The binder covered a target surface where strands and loops exposed aromatic and aliphatic side chains among several arginines. The target was a DUF1854 domain-containing protein from unclassified Elusimicrobiota, and the binder was a 63-residue minibinder with two helices. Nothing described here was made or assayed: structures and binding effects alike are predictions.

Target sequence: MNKTSGFSTIFLTSSSVKFSKGPGNILQLMTADKVFFSRVRVFLSYPLNAPSGLISVRNADDEDLPEIGLIKNIDEFPVETQGLIKEKLEERYFRPVITNVLSLREEGDRLYWEVETDRGKRDFVVHDPYEHIRLVKDGKLLITDIHDCRYEIKKYEVLSKKVKDILSRHIYF

Starting binder: QFYTRSFARSLFRPFLIQFLSQYNEKGKKFSSKEFKEKFKKELKKFKKQLEELKEEDEFRRRQ

Predicted starting complex, target first:
Amino acid sequence: MNKTSGFSTIFLTSSSVKFSKGPGNILQLMTADKVFFSRVRVFLSYPLNAPSGLISVRNADDEDLPEIGLIKNIDEFPVETQGLIKEKLEERYFRPVITNVLSLREEGDRLYWEVETDRGKRDFVVHDPYEHIRLVKDGKLLITDIHDCRYEIKKYEVLSKKVKDILSRHIYF
Amino acid sequence: QFYTRSFARSLFRPFLIQFLSQYNEKGKKFSSKEFKEKFKKELKKFKKQLEELKEEDEFRRRQ
Repeated sequence: MNKTSGFSTIFLTSSSVKFSKGPGNILQLMTADKVFFSRVRVFLSYPLNAPSGLISVRNADDEDLPEIGLIKNIDEFPVETQGLIKEKLEERYFRPVITNVLSLREEGDRLYWEVETDRGKRDFVVHDPYEHIRLVKDGKLLITDIHDCRYEIKKYEVLSKKVKDILSRHIYF
Repeated sequence: QFYTRSFARSLFRPFLIQFLSQYNEKGKKFSSKEFKEKFKKELKKFKKQLEELKEEDEFRRRQ
């Protein structure tokens, strides 16, 4: 890589890289020089409320996530590429906070949720909840639905007894 | 595991580049006080984002 100190930064353009979707909804990248990155991840380099911040693209096959380059202007990429990248960014950074559980229905290995969130009302399905609902520090629940969308409940303890009874059969404490 | 001190530090530099570029592009005169207060505010948001990434990394490791 020709990365240097200071302001020597690699910027990715629609002519220098092509993004694609791989198996399991994995983001992939091919450079104009025919270097293929089979798994890449995208990170915001500036806080969420800055709509045109730099997007850091990283090689996810290396545990250190070395930076491949930065996207300055996502609008210059094909619309399909914009969608792929925005989907991954939203999955990581725009995690709706569940404020009220309107309905929770248990059916086999699936939990069917109807909730209110800080981003509006949501309906979603969690498959295999033992693996996709996690209680983390400070009593927070992290939930991943069948489309890999993530949700947050700030405090498990404040949920209704009915909701907690269903969840306790599926969450490993 | 992707969240390390090195990873977090590597995001700080592009954060600075964007902050300085955005602030200068508005054509505002900078007082030292105004710059420091704006920077503190944006830095707090950046640190919060880093903490959320750390939580994500911890969640992935337990999967």

Each round applied several substitutions to the parent sequence, the best binder up to that point, and was judged against it.

## Round 1

The predicted effect of p.Phe7Tyr/p.Ile17Val/p.Glu51Pro on target engagement was a large reduction, with no reliable bound structure. In the first helix, Phe7 had rested against target Phe43, Arg58 and Leu65, and Ile17 against target Leu54. Tyrosine added a polar hydroxyl and valine shortened a hydrophobic contact. Position 51 had no steady partner, but proline could have disrupted the second helix.

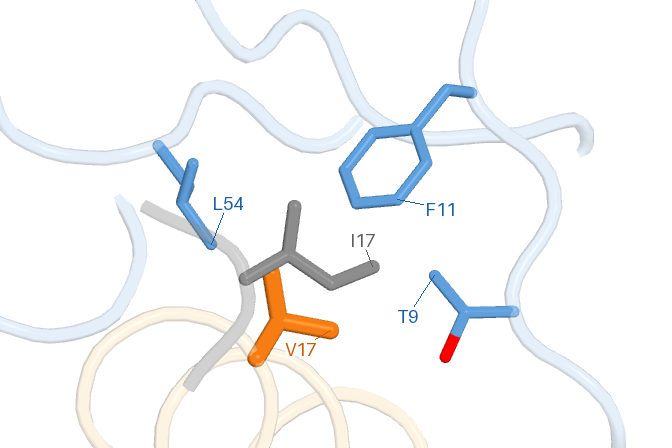
Binder p.Ile17Val near target Thr9, Phe11 and Leu54, with the old side chain gray, the new one orange and target residues blue. These views use one predicted model apiece and draw its polar contacts as dashes; the text follows the consensus of the predictions, so the two can differ.

## Round 2

Introduced into the parent sequence, p.Leu11Asp/p.Lys45Arg/p.Phe59Tyr produced a large loss in predicted binding and left the binder's placement uncertain. Leu11 had grazed the target strand around Phe43 and Leu44, where burying aspartate's charge could have been costly. The other substitutions were chemically milder, affecting contacts of Lys45 with target Pro47 and of Phe59 with target Arg134 and Leu142.

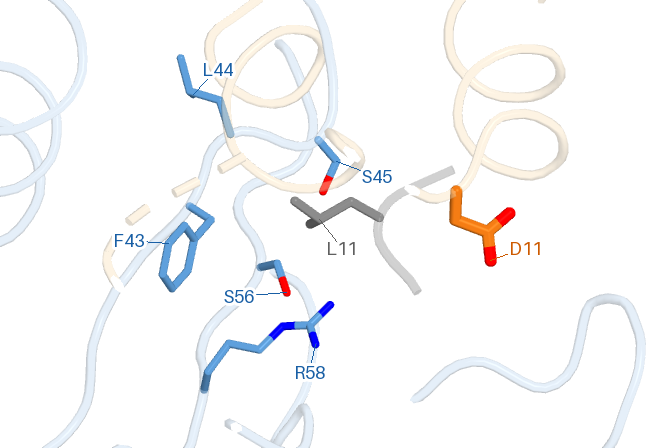
Binder p.Leu11Asp, overlaid on the earlier pose, beside target Phe43, Leu44, Ser45 and Arg58.

## Round 3

In the model, p.Phe2Lys/p.Glu42Leu/p.Arg62Glu appeared to leave the binder far worse at binding, without a dependable docking position. Lysine replaced a ring lying against target Phe43 and Leu65, and leucine could not keep Glu42's hydrogen bond to target Tyr46. Glutamate at 62 might have relieved repulsion from target Arg134, but any such benefit was hidden.

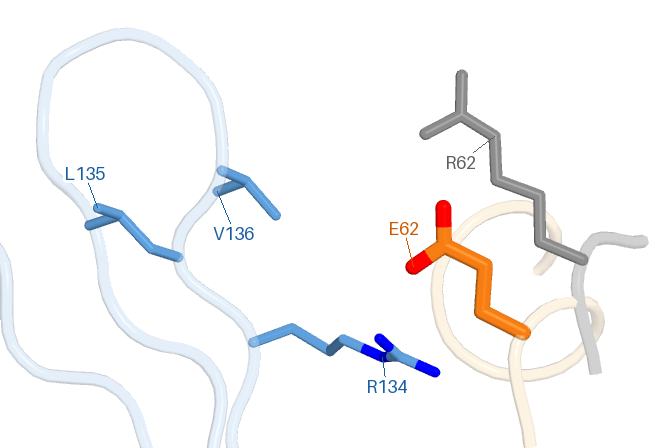
Binder p.Arg62Glu near target Arg134, Leu135 and Val136.

## Round 4

With p.Pro14Trp/p.Phe59His/p.Arg62Asp/p.Gln63Met swapped in, the binder ended up much weaker in prediction, and no trustworthy complex emerged. Pro14 had sat against target Ser45 and Leu70, perhaps leaving too little room for tryptophan. The remaining substitutions altered the binder's far end, where Phe59 and Arg62 had met target Arg134 and Gln63 had hydrogen-bonded to the backbone of target Glu131.

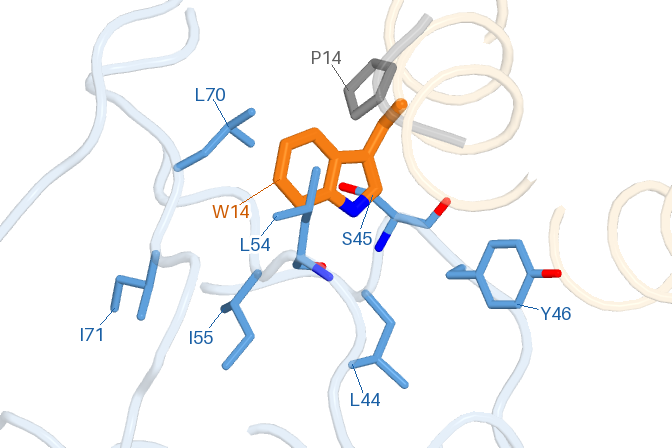
Binder p.Pro14Trp, overlaid on the earlier pose, near target Ser45, Leu54 and Leu70.

## Round 5

Against p.Phe7Val/p.Ser10Leu/p.Leu11Gly/p.Arg13Asn, the parent sequence was by far the better predicted binder, and the variant could not be placed reliably. Valine removed the ring at 7, and leucine removed the hydroxyl of Ser10, which had hydrogen-bonded to target Arg58. Leu11 and Arg13 had made only glancing contacts, but glycine and asparagine may have destabilized their helix.

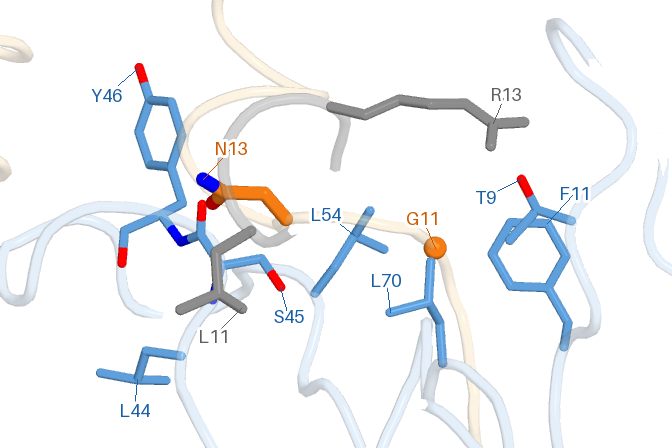
Binder p.Arg13Asn and p.Leu11Gly, overlaid on the earlier pose, near target Thr9, Phe11, Leu44 and Ser45.

## Round 6

The computed effect of p.Phe2Trp/p.Tyr3Phe/p.Pro14Ala on target engagement was a large improvement, and this variant became the parent sequence. Trp2, in the opening loop, kept the contacts with target Phe43 and Leu65 while offering a broader ring. Position 3 still had no steady partner.

Ala14 retained target Leu70 and gave up target Ser45, which binder Leu11 now reached. Replacing proline restored a backbone NH, plausibly steadying the first helix. Elsewhere, a repulsion between binder Arg60 and target Arg92 disappeared, as did Glu55's salt bridge to target Arg95 and Gln63's hydrogen bond. No single substitution could be credited.

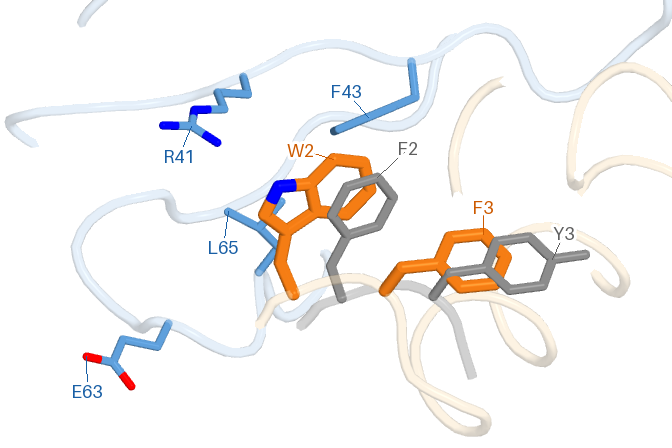
Binder p.Phe2Trp and p.Tyr3Phe near target Arg41, Phe43, Glu63 and Leu65.

## Round 7

Introducing p.Phe7Leu/p.Phe19Tyr/p.Gln22Glu/p.Arg62His produced a steep loss in modelled binding, with no credible bound arrangement. Leucine kept position 7 hydrophobic but lacked a flat face for target Phe43 and Arg58. Glutamate added charge where Gln22 had hydrogen-bonded to target Tyr46. Phe19 and Arg62 had only brushed the target.

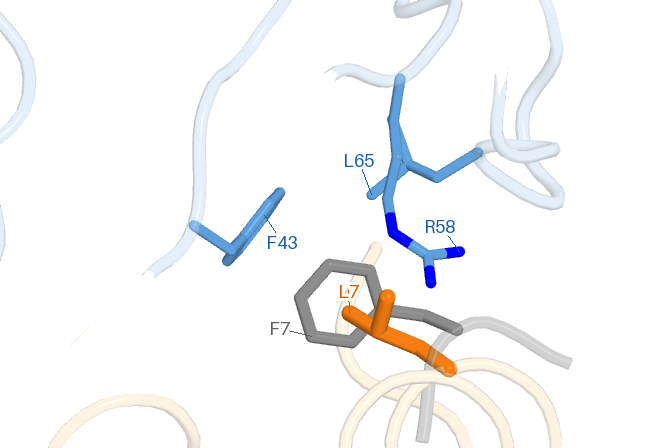
Binder p.Phe7Leu beside target Phe43, Arg58 and Leu65.

## Round 8

The substitutions p.Phe7Leu/p.Ala14Glu/p.Phe19Arg/p.Glu58Asp appeared to leave the binder far worse at binding in the model, again with its position unresolved. Besides losing the ring at 7, it carried new charges at 14, facing target Leu70, and at 19, near target Tyr46. Aspartate also shortened the side chain that had formed a salt bridge with target Arg134.

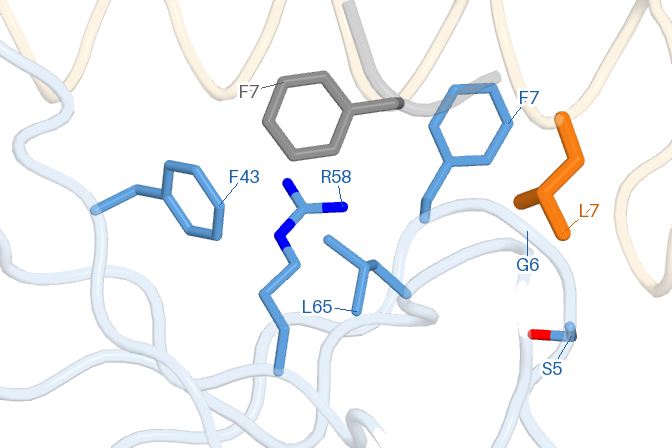
Binder p.Phe7Leu, overlaid on the earlier pose, near target Phe43, Arg58 and Leu65.

## Round 9

Swapping in p.Trp2Phe/p.Arg9Glu/p.Glu42Asp/p.Lys45Ala gave a weaker predicted binder. The substituted positions kept their target partners: Phe43 and Leu65 for position 2, Tyr46 for 42 and Pro47 for 45, while 9 still had none. The smaller ring may have buried less surface. Like charges also drew together elsewhere, including binder Lys48 with target Lys154 and binder Arg60 with target Arg92.

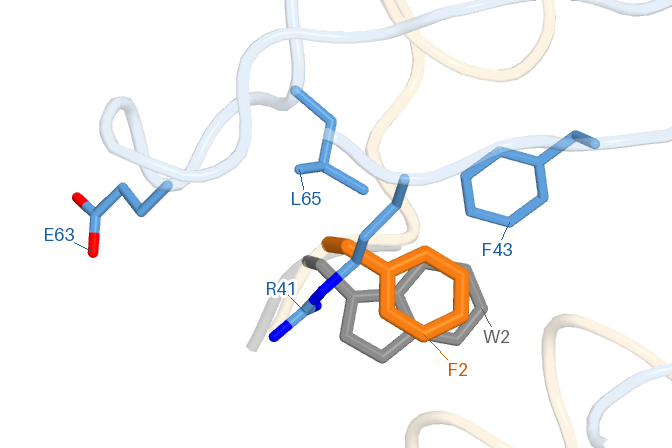
Binder p.Trp2Phe near target Arg41, Phe43, Glu63 and Leu65.

## Round 10

Compared with p.Phe7Ile/p.Gln22Ile/p.Phe59Leu/p.Arg60Gln, the parent sequence remained much the better binder in prediction, as the variant had no convincing docked position. Position 7 again lost its ring, and isoleucine at 22 could not hydrogen-bond to target Tyr46. Leucine reduced the side chain lying across target His132, Ile133, Arg134 and Leu142. Arg60 had no steady contact to lose.

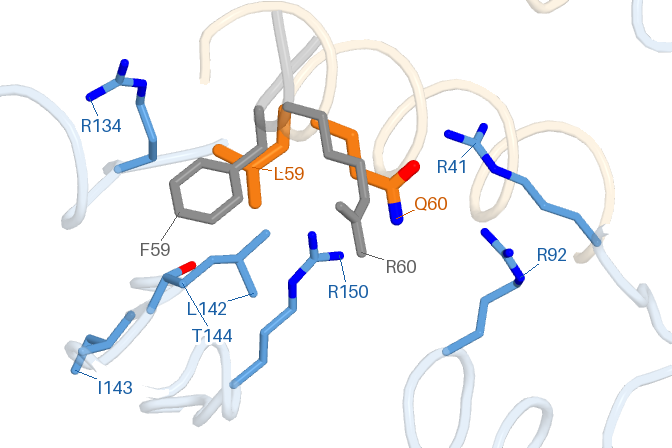
Binder p.Phe59Leu and p.Arg60Gln near target Arg41, Arg92, Arg134 and Leu142.

## Round 11

The predicted effect of p.Ala14Val/p.Gln49Glu/p.Glu55Arg on target engagement was a reduction. Val14 reached target Ser45 and Leu54 as well as Leu70, so touching more residues did not guarantee a gain. Gln49 had hydrogen-bonded to the backbone of target Tyr46 and Leu48. Glutamate, which lacks the amide's donor group, lost those bonds and merely lay against that tyrosine.

Arg55 formed a salt bridge with target Asp138 but approached the like charge of target Lys140. Binder Gln22 and Glu42 also lost their hydrogen bonds to target Tyr46.

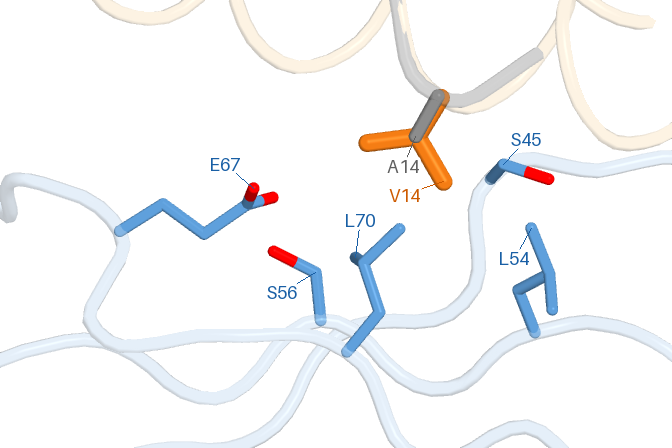
Binder p.Ala14Val near target Ser45, Leu54, Ser56 and Leu70.

## Round 12

In the parent sequence, p.Phe7Trp/p.Ile17Ala/p.Lys45Ala/p.Phe46Thr produced a large loss in computed binding and left the complex undetermined. Tryptophan may have been too bulky for the site at 7. The other substitutions trimmed side chains that had touched the target: Ile17 at Thr9 and Leu54, Lys45 at Pro47, and Phe46 at Ser45.

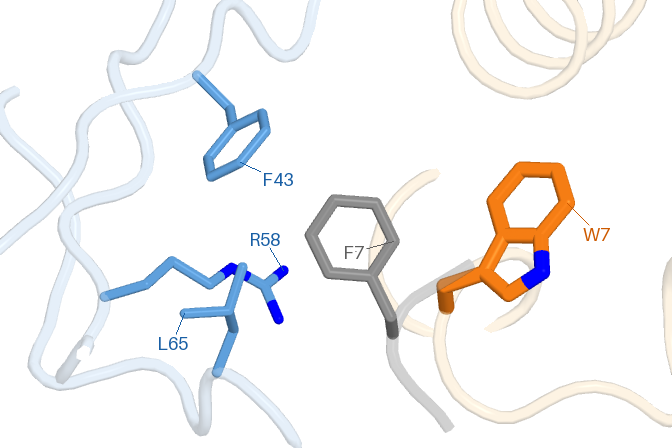
Binder p.Phe7Trp, overlaid on the earlier pose, beside target Phe43, Arg58 and Leu65.

## Round 13

In the model, p.Trp2Phe/p.Gln18Ser/p.Glu56Asp/p.Arg60Asn appeared to leave the binder worse at binding. Phe2 again offered target Phe43 and Leu65 a smaller ring. Ser18 exchanged some of glutamine's packing for hydrogen bonds to target Ser45 and the Leu54 backbone. The shorter Asp56 kept a salt bridge to target Arg150 but traded Arg92 for Arg95, while Asn60 only grazed target Arg150. The ring reduction, shared with round 9, was a plausible but unproven cause.

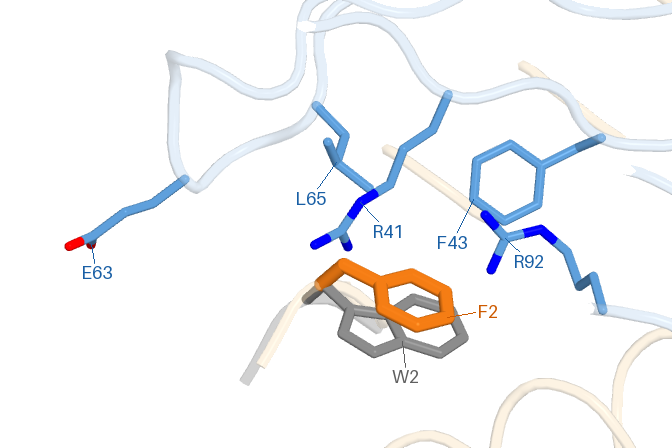
Binder p.Trp2Phe near target Arg41, Phe43, Leu65 and Arg92.

## Round 14

With p.Gln49Glu/p.Glu55Lys/p.Arg62Lys swapped in, the binder was predicted to be far weaker. Glu49 again gave up the hydrogen bonds to the target loop, along with the contact to Pro47, and only skimmed target Tyr93. Neither lysine found a steady partner, although the residues they replaced had made little contact. Binder Glu56 and Phe59 also lost packing against target Arg92 and Leu142, respectively.

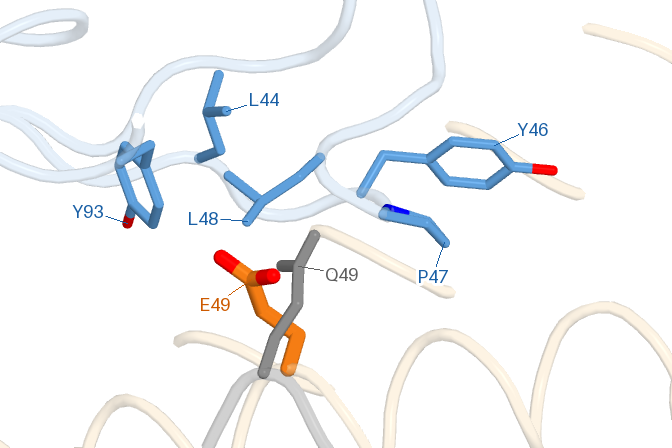
Binder p.Gln49Glu near target Tyr46, Pro47, Leu48 and Tyr93.

## Round 15

With p.Gln18Ser/p.Ser21Phe/p.Gln49His/p.Arg60Glu, the parent sequence was outperformed in predicted binding, and the variant took its place. Ser18 hydrogen-bonded to the backbone of target Tyr46 and Leu54. Position 21, previously without a steady partner, now laid a ring against target Phe11, Leu54 and Lys72, extending the hydrophobic interface.

His49 exchanged glutamine's backbone bonds for packing against target Leu48 and Tyr93, plus a hydrogen bond to that tyrosine. Glu60 formed a salt bridge with target Arg41, where arginine had found no lasting partner. Together these gains apparently outweighed losses such as Gln22's hydrogen bond to target Tyr46. Ser18 had also appeared in round 13, so it did not guarantee improvement.

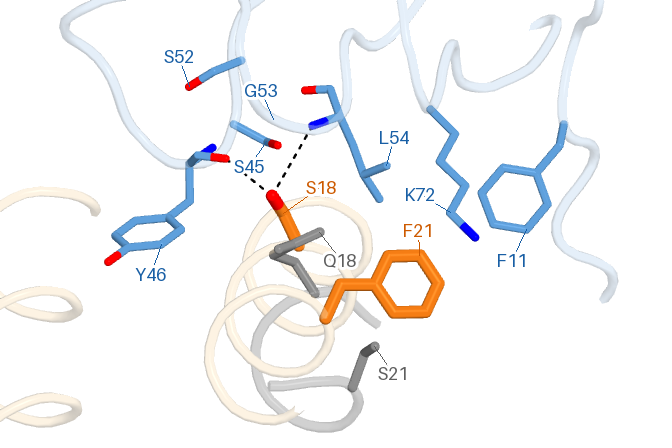
Binder p.Gln18Ser and p.Ser21Phe near target Phe11, Tyr46, Leu54 and Lys72.

## Round 16

The modelled effect of p.Gln1Gly/p.Lys33Glu/p.Phe59Ala on target engagement was negligible, and the parent sequence was kept. Position 1 still only brushed target Glu63 and Asp64, and 33 remained without a partner. Alanine lost most of Phe59's contact with target Arg134, while binder Trp2 gained one with target Asp64. The ring at 59 thus seemed dispensable in this background.

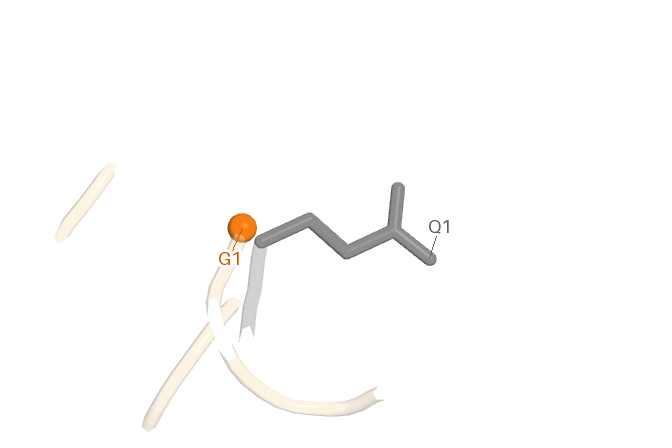
Binder p.Gln1Gly, with no target residue close enough to be drawn.

## Round 17

Introducing p.Ala14Leu/p.Glu55Phe/p.Glu56Leu/p.Phe59Leu produced a large loss in predicted binding, and the binder shifted on the target. Leu14 reached target Ser45 and Ser56 as well as Leu70, while binder Ser18 lost its backbone hydrogen bonds, suggesting that the added bulk displaced the helix.

Phe55 met target His132, Arg134 and Leu142, and Leu56 met target Arg150, but the former salt bridges to target Lys140 and Arg92 were gone. Leu59 made only faint contacts. Hydrophobic packing seemed a poor replacement for charge pairing on this basic surface.

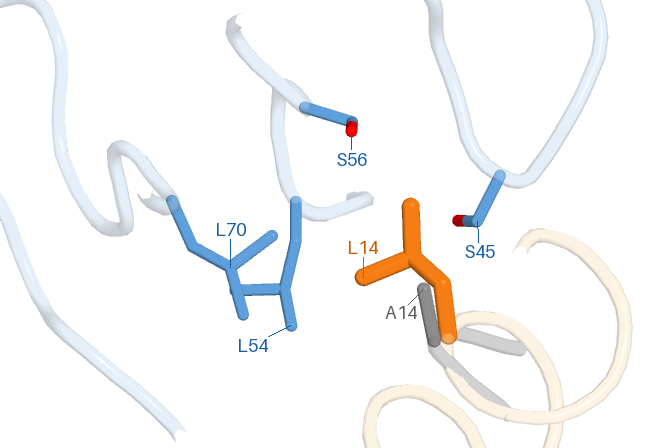
Binder p.Ala14Leu near target Ser45, Leu54, Ser56 and Leu70, with the old binder overlaid on the new pose.

## Round 18

In the model, p.Leu20Ala/p.Glu42Asp/p.Lys45Gly appeared to leave the binder no better or worse at binding, so the parent sequence stayed. Position 20 had no steady contact either way, and 45 remained marginal near target Leu48. Asp42 kept its packing against target Tyr46 and added a hydrogen bond, while small gains and losses around binder Ser18 and His49 apparently balanced.

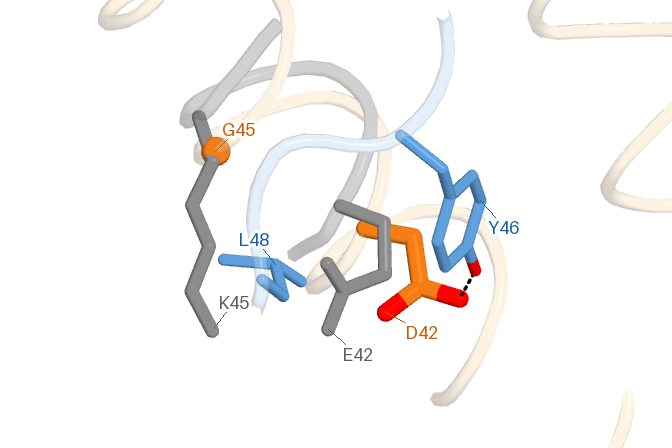
Binder p.Glu42Asp and p.Lys45Gly near target Tyr46 and Leu48.

## The resulting binder

The best design came from round 15 and carried p.Phe2Trp/p.Tyr3Phe/p.Pro14Ala/p.Gln18Ser/p.Ser21Phe/p.Gln49His/p.Arg60Glu. Its interface was modelled with confidence, and its predicted binding far exceeded that of the starting binder.

Final binder: QWFTRSFARSLFRAFLISFLFQYNEKGKKFSSKEFKEKFKKELKKFKKHLEELKEEDEFERRQ

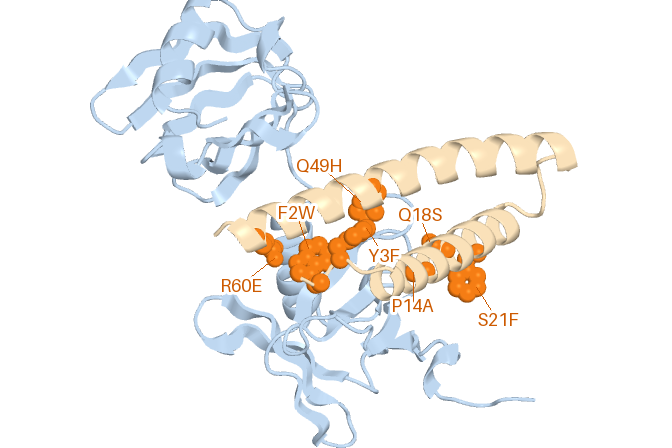
The final complex, with the target pale blue, the binder pale orange and side chains that differ from the start shown as orange spheres.

## What the target wanted

Because substitutions always came in groups, these preferences remained inferences. The predictions favored aromatic cover for the target's hydrophobic patches: binder Trp2 and Phe7 over target Phe43 and Leu65, Phe15 and Phe19 at target Tyr46, and Phe21 beside Ile17 at target Leu54. They favored small residues where the first helix lay close, with Ala14 against target Leu70 and Ser18 bonding to the target backbone. Ser10 supplied a hydrogen bond to target Arg58.

Along the second helix, they favored a hydrogen-bond donor at 49, such as histidine facing target Tyr93, and glutamates at 55, 56 and 60 to pair with target Lys140, Arg92 and Arg41. Positions 1, 20, 33, 45 and 59 appeared tolerant.

The predictions argued against replacing Phe7, since every variant that did so lost a reliable bound structure. They also disfavored shrinking Trp2, enlarging Ala14, placing glutamate at 49, and putting basic or hydrophobic residues in place of the glutamates facing the target's positive charges.